The target is a DUF2187 domain-containing protein from Lactobacillaceae.

Target sequence: MAQISVGDRVKCQKNGNTDYDFYAKVEKIYENSAFVTITHYDLRDDINVAELQYRAVIALKKMKPAKPTAGEAKQLQAVSAAMLAE

Starting nanobody, numbered sequentially along the chain: QVQLVESGGGSVQAGGSLRLSCAASGSSISNYLMAWFRQAPGKGREGVAVIKDVAMYSDAVKGRFTISQDNAKNTLYLQMNSLKPEDTAMYYCAAIHLVYILTLGRLIPPLAYWGQGTQVTVSS

In silico complex, binder last:
Amino acid sequence: MAQISVGDRVKCQKNGNTDYDFYAKVEKIYENSAFVTITHYDLRDDINVAELQYRAVIALKKMKPAKPTAGEAKQLQAVSAAMLAE
Amino acid sequence: QVQLVESGGGSVQAGGSLRLSCAASGSSISNYLMAWFRQAPGKGREGVAVIKDVAMYSDAVKGRFTISQDNAKNTLYLQMNSLKPEDTAMYYCAAIHLVYILTLGRLIPPLAYWGQGTQVTVSS
């Protein structure tokens, strides 16, 4: 069983809080679960994820180490530029 | 959830320097797009500088201000050199949570945490 640590990027299985799997970053580890911040999710969960305030507690057995391979570096630059524009 | 507390504001004559600090607690600043914003009296809030991996600056401050972060101290900084009266404003630290919507392929900033602000006043 892969060991999960704080700071790890994980893929989380859906549960009662979301309808689809999502990606997150581990913030804190508990005995059988972890507190995670949601970073990548399906649009169909947009309301569910917003209601969770982009955070969740997920069982360790429902997550595995994974990083999505999204080409988001150019978008980071665009989002950053938008924040600097009046 | 992250809490942000700014410090280092004050009054200074034009041409002077100040260093602003933003102490974070509750989460690591490395998790966020970190930013400084400012708001002058009677004006809207404007972005000053942002950093996640690379720093970017507004045209108004480029070359004079430097944003940096110290992950060990969980603290964001803004070094302000060659200050002008036009830099007079309340300066705010922000931690911006970015999310990626997989089915749209779109990065968005749906949530930000803000400090209380620190006043910078630059006299002629």

All structures and outcomes here come from computer models, and none has been checked by experiment.

## Design 1

What happens with M56S/L102A, in the binder's CDR2 and CDR3?

Prediction: The pair is predicted to weaken binding greatly. M56 lies against target Q77, S80, A81 and L84, while L102 nestles against target Y23, H40 and Y41 and forms a backbone hydrogen bond with Y41. With both shortened, no reliable complex emerges. Lost hydrophobic surface is a likely cause, at either site or both.

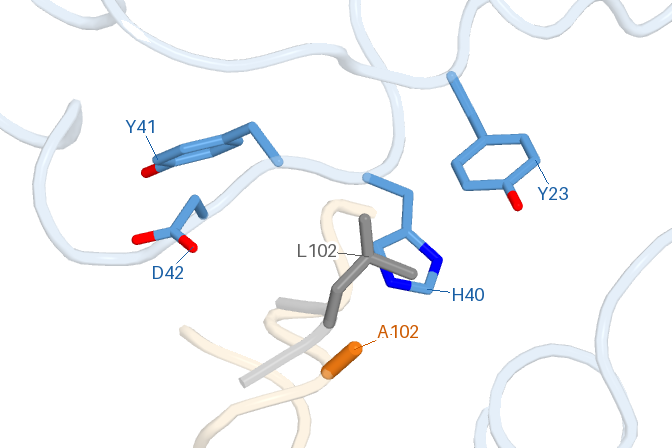
L102A beside target Y23, H40, Y41 and D42, with the old side chain gray, the new one orange and target residues blue. Throughout, dashed lines are the polar contacts of just the one model drawn; the text counts only contacts that most of the models share.

## Design 2

How does L102G/L107Y, entirely within CDR3, compare with the start?

Prediction: It is predicted to bind far worse, with no dependable pose. Glycine removes the side chain that meets target Y23, H40 and Y41. Tyrosine puts a rigid ring where L107 touches helical target residues Q75 and L76 and hydrogen-bonds through its backbone to Q75. Either swap could be responsible.

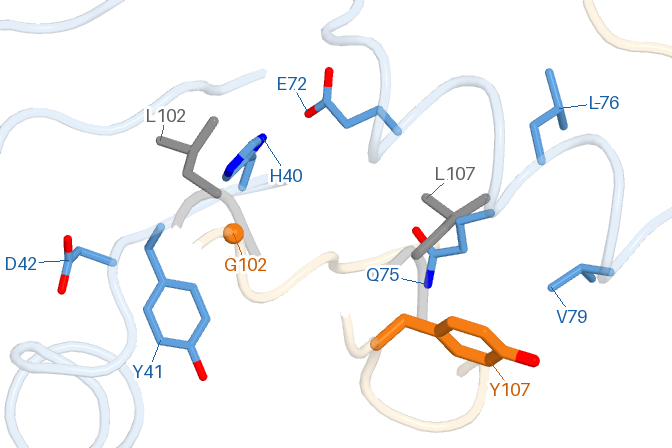
L107Y and L102G with target H40, Y41, D42, E72, Q75, L76 and V79.

## Design 3

What does L107V do on its own?

Prediction: This single swap is predicted to weaken binding sharply, and the model cannot place the binder with confidence. Valine is still hydrophobic, but it is shorter and branches next to the backbone. It may lack leucine's reach toward target Q75 and L76.

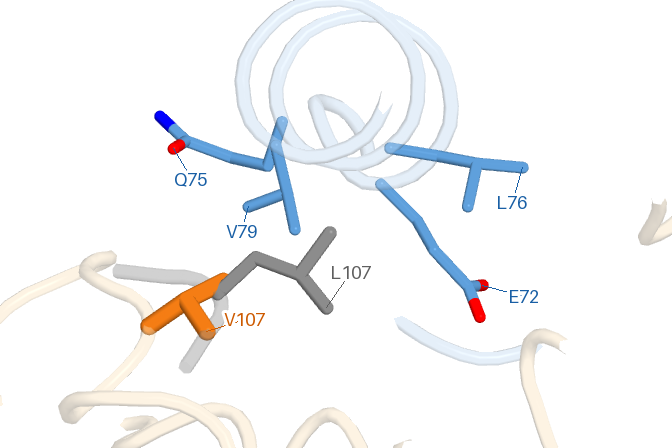
L107V with target E72, Q75, L76 and V79.

## Design 4

What about arginines in CDR2 and CDR3, with V50R/I108R?

Prediction: Much weaker binding is predicted. V50 rests on target S80 and L84, whereas I108 only grazes target Y41. The variant has no trustworthy pose. A long, charged side chain may suit the uncharged patch by position 50 poorly, though the swaps cannot be separated.

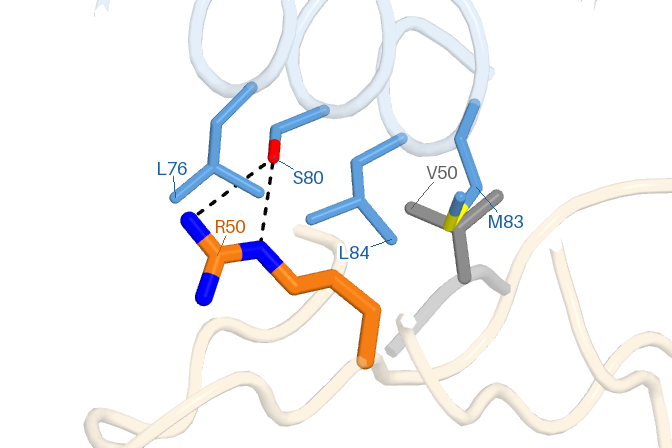
V50R with target L76, S80, M83 and L84.

## Design 5

How does CDR3 respond to L102I/P110W?

Prediction: The design is predicted to bind much worse. I102 keeps target Y23 but loses H40 and Y41, backbone hydrogen bond included. W110 meets target D46 instead of Y54. Binder V99 also leaves target Y54, and T103 and L104 lose their links to target L43, although binder S30 gains a hydrogen bond to target K25. Together the swaps seem to unseat this stretch of loop.

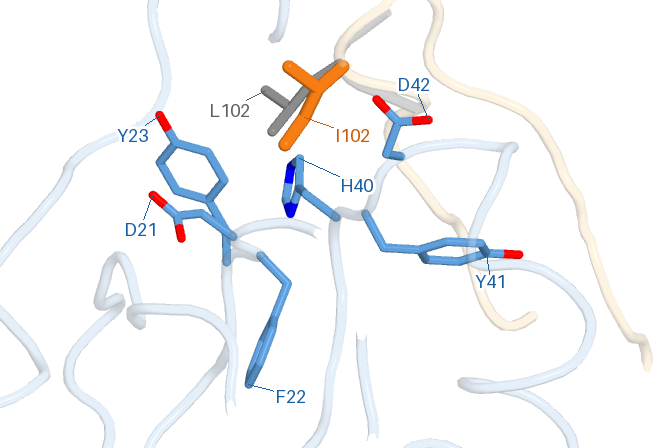
L102I with target D21, F22, Y23, H40, Y41 and D42.

## Design 6

Does R106G, in CDR3, change anything?

Prediction: It is predicted to weaken binding substantially. Both arginine and glycine only brush target Q75, but neighboring binder G105 and L107 lose their backbone hydrogen bonds to it. Farther away, binder N31 loses its hydrogen bond to target K25, and binder K52 approaches that like charge. New contacts, from binder S27 to target E27 and binder L33 to target L76, apparently do not compensate. Glycine's flexibility may loosen the loop.

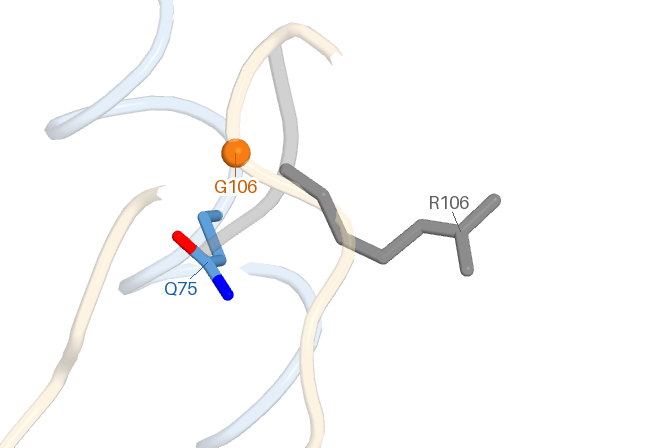
R106G with target Q75.

## Design 7

Where does S27N/H97L, in CDR1 and CDR3, leave the binder?

Prediction: It is predicted to bind far worse. Position 27 remains peripheral, skimming target E27 and now T37. L97 keeps histidine's contact with target Y54 and adds T37, but cannot make its hydrogen bond to the backbone of target I38. Binder P109 also loses target V79. Leucine may fit less well than a flat ring, but neither swap is isolated.

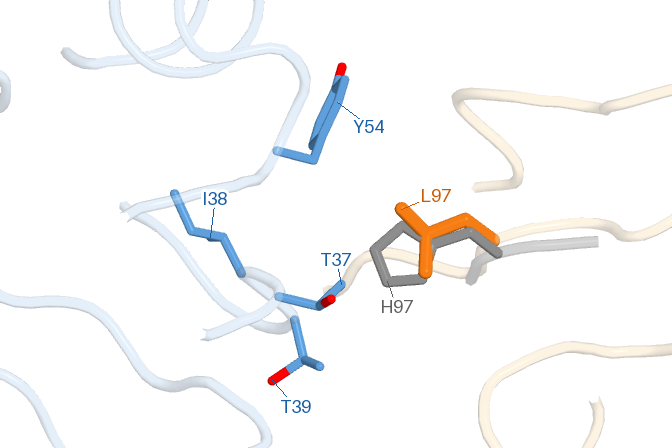
H97L with target T37, I38, T39 and Y54.

## Design 8

What follows from L107T alone?

Prediction: A large loss of binding is predicted. T107 touches target Q75 and V79, but gives up L76 and the backbone hydrogen bond to Q75. Threonine and valine share a short, early-branching shape, which suggests that shape matters here whether the side chain is polar or not.

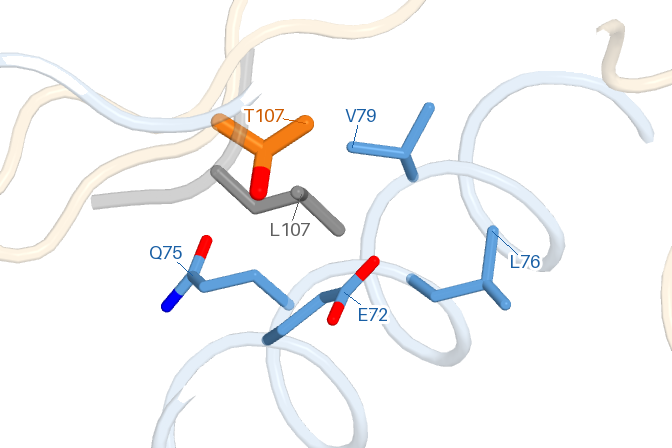
L107T with target E72, Q75, L76 and V79.

## Design 9

How does N31K/L102M, in CDR1 and CDR3, fare?

Prediction: The combination is predicted to weaken binding greatly. N31 hydrogen-bonds to target K25 and E27; K31 forms a salt bridge with E27 but loses K25. M102 preserves leucine's contacts, while binder G105 loses its backbone hydrogen bond to target Q75. A positive charge near target K25 may offset the salt bridge, though methionine could also contribute.

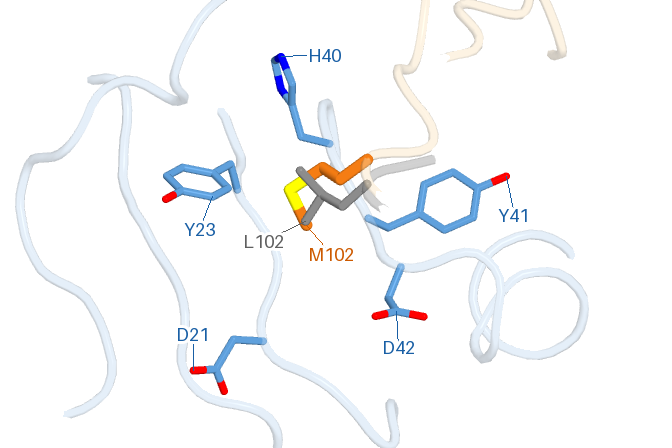
L102M with target D21, Y23, H40, Y41 and D42.

## Design 10

What is the effect of S58L/L102R, in CDR2 and CDR3?

Prediction: This design is predicted to bind much worse, and no convincing complex forms. S58 has only a glancing contact with target L84, whereas L102 sits against the rings of target Y23, H40 and Y41. Arginine's length and charge may disrupt that fit, but S58L cannot be ruled out.

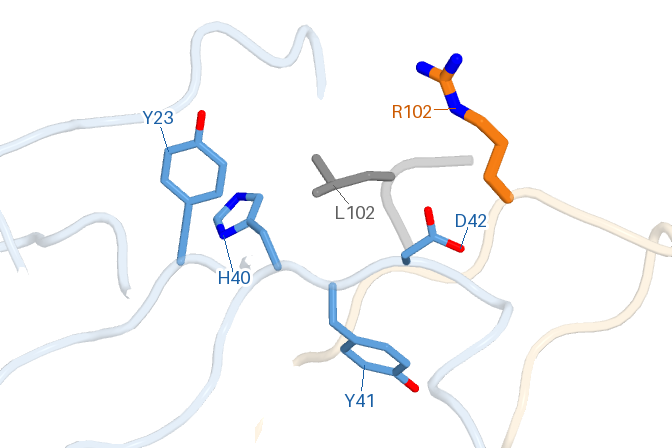
L102R, laid onto the earlier design's pose, with target Y23, H40, Y41 and D42.

## Design 11

What comes of pairing CDR1 and CDR3 swaps in N31H/P109M?

Prediction: The pair is predicted to weaken binding. H31 touches target K25 and E27 without asparagine's hydrogen bonds, though binder S27 picks one up to E27. M109 meets target V79 and M83, as proline does. The cost may lie in the missing hydrogen bonds or in losing proline's rigidity.

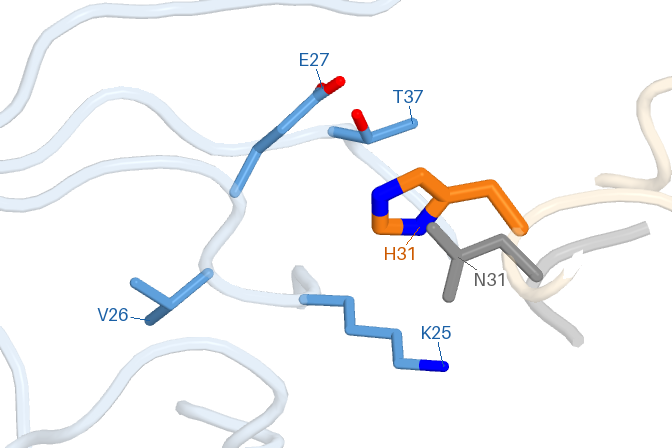
N31H with target K25, V26, E27 and T37.

## Design 12

How does CDR1 take S30P?

Prediction: The variant is predicted to bind far worse. Serine and proline both make only marginal contact with target K25, and binder S27 gains a hydrogen bond to target E27, so the contacts do not explain the result. Proline may constrain the loop unfavorably.

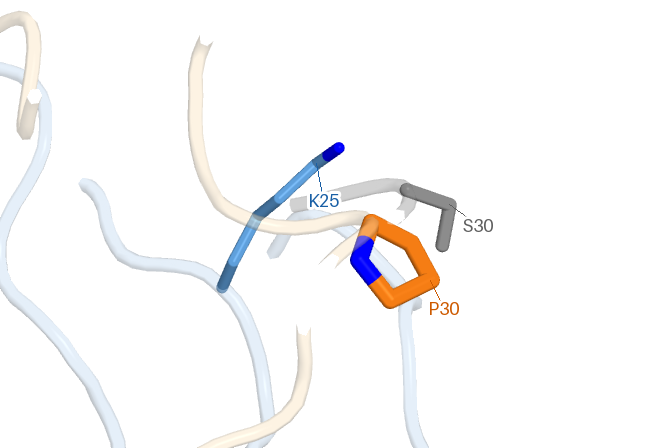
S30P with target K25.

## Design 13

What happens with S27L/V50Y, in CDR1 and CDR2?

Prediction: Binding is predicted to weaken severely, and the pose becomes uncertain. S27 hardly reaches target E27, while V50 sits directly against target S80 and L84. Tyrosine may be too bulky there, although S27L could share the responsibility.

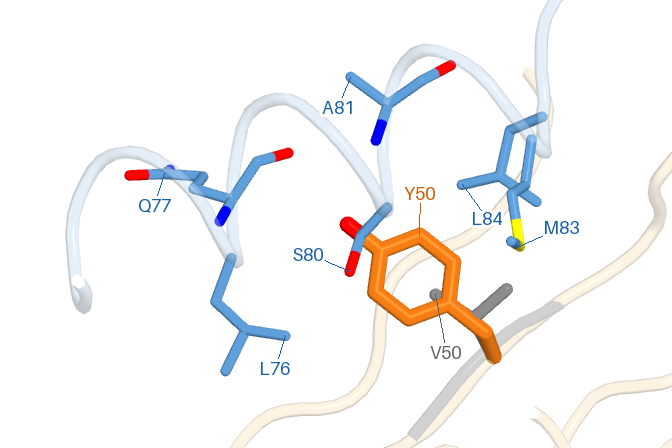
V50Y, laid onto the earlier design's pose, with target L76, Q77, S80, A81, M83 and L84.

## Design 14

How does L107M/P110A, within CDR3, compare with the start?

Prediction: It is predicted to bind better and becomes the running best. M107 keeps target Q75 and L76, along with the backbone hydrogen bond, and extends to E72 and V79. A110 touches target Y54 just as proline does. Binder Y100 gains target Q75, while G105 loses its hydrogen bond there and P109 loses target V79. Methionine's long, flexible chain plausibly follows the helix more closely, but alanine may also help.

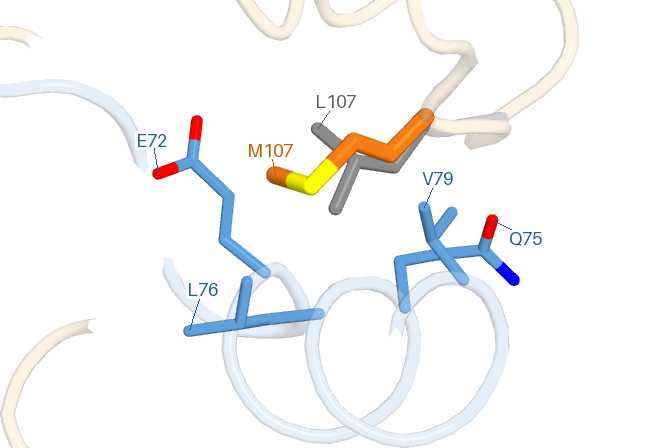
L107M with target E72, Q75, L76 and V79.

## Design 15

With L107M/P110A in place, what does N31S/V50L do in CDR1 and CDR2?

Prediction: The pair is predicted to strengthen binding and is carried forward. In the running best, N31 hydrogen-bonds only to target K25; S31 reaches E27 too. L50 keeps target S80 and L84 and adds M83, which binder L33 loses. Binder Y100 gains target T69 and a hydrogen bond to the backbone of target A70. A compact polar group and a modestly larger hydrophobic one both seem suitable, though their contributions are not separated.

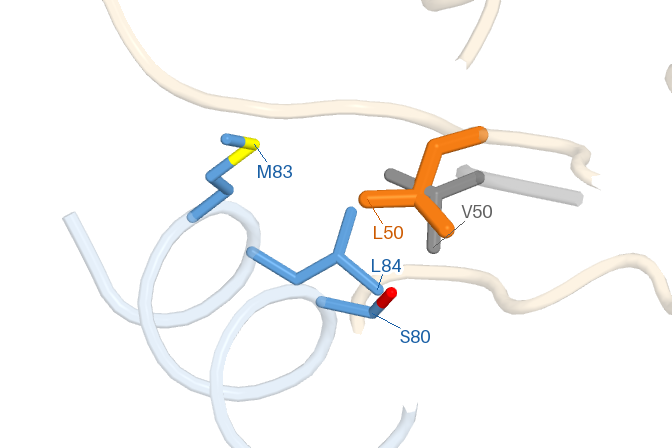
V50L with target S80, M83 and L84.

## Design 16

What does P109T/A110L, in CDR3, do to the new running best?

Prediction: The result is predicted to bind worse, so neither swap is kept. P109 rests against target M83, but T109 only skims V79 and M83. L110 retains target Y54, while neighboring binder L111 loses it. Binder L33 regains target M83, and S31 loses its hydrogen bond to target K25. Removing proline may relax the loop, or the larger L110 may displace its neighbor.

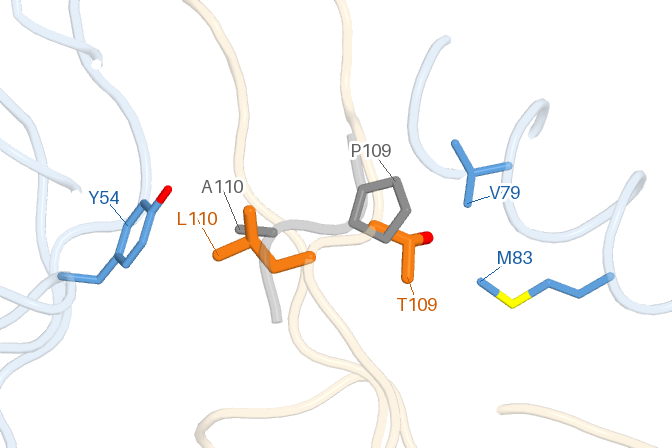
P109T and A110L with target Y54, V79 and M83.

## Design 17

How does H97F alone, in CDR3, affect the running best?

Prediction: This swap is predicted to strengthen binding and is kept. H97 here touches target T37 and Y54 and hydrogen-bonds to the backbone of target I38. F97 gives up that bond but adds target T39. Binder L33 regains target M83, while S30 loses a backbone hydrogen bond to target K25. The broader nonpolar ring apparently repays the lost bonds, so the missing I38 bond is unlikely to explain design 7 by itself.

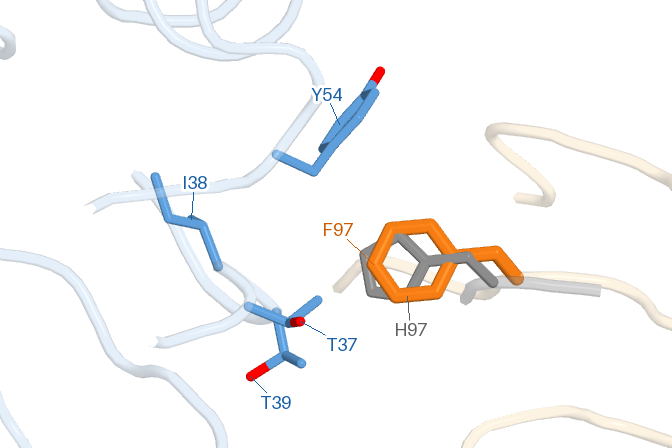
H97F with target T37, T39, I38 and Y54.

## The overall best

Design 17 carries N31S/V50L/H97F/L107M/P110A. It is predicted to bind far better than the start, with a confidently modelled interface.

Final sequence: QVQLVESGGGSVQAGGSLRLSCAASGSSISSYLMAWFRQAPGKGREGVALIKDVAMYSDAVKGRFTISQDNAKNTLYLQMNSLKPEDTAMYYCAAIFLVYILTLGRMIPALAYWGQGTQVTVSS

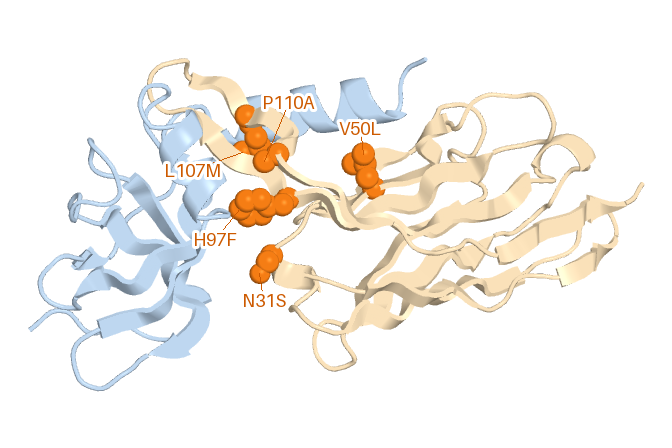
The final complex, with the target pale blue, the binder pale orange and side chains that differ from the start as orange spheres.

## What this target wants

The predictions favor a CDR3 that pairs backbone to backbone with the target, through binder Y100 and L102 against target T39 and Y41. Hydrophobic binder V99, I101, L102 and L104 cover target Y23, H40, Y41, L43 and Y54 around that pairing. Leucine is the safest choice at 102, since every replacement is predicted to bind far worse, though each comes with another swap. At binder 97, the models favor phenylalanine against target T37, T39 and Y54.

Along the target helix from E72 to L84, the predictions favor nonpolar side chains with enough reach: methionine at binder 107 and 56, and leucine at 50, supported by L33, I96 and P109 on target M83. Small residues appear to suit binder 110, beside target Y54, and binder 31, where serine hydrogen-bonds to target K25. Most of these preferences rest on paired swaps or unchanged contacts.

The clearest predicted penalties come from valine or threonine at binder 107, glycine at 106 and proline at 30, the last two showing that a residue can matter with little direct contact. Less certainly, the models disfavor arginine or tyrosine at 50, lysine or histidine at 31, bulk at 110 and replacing P109.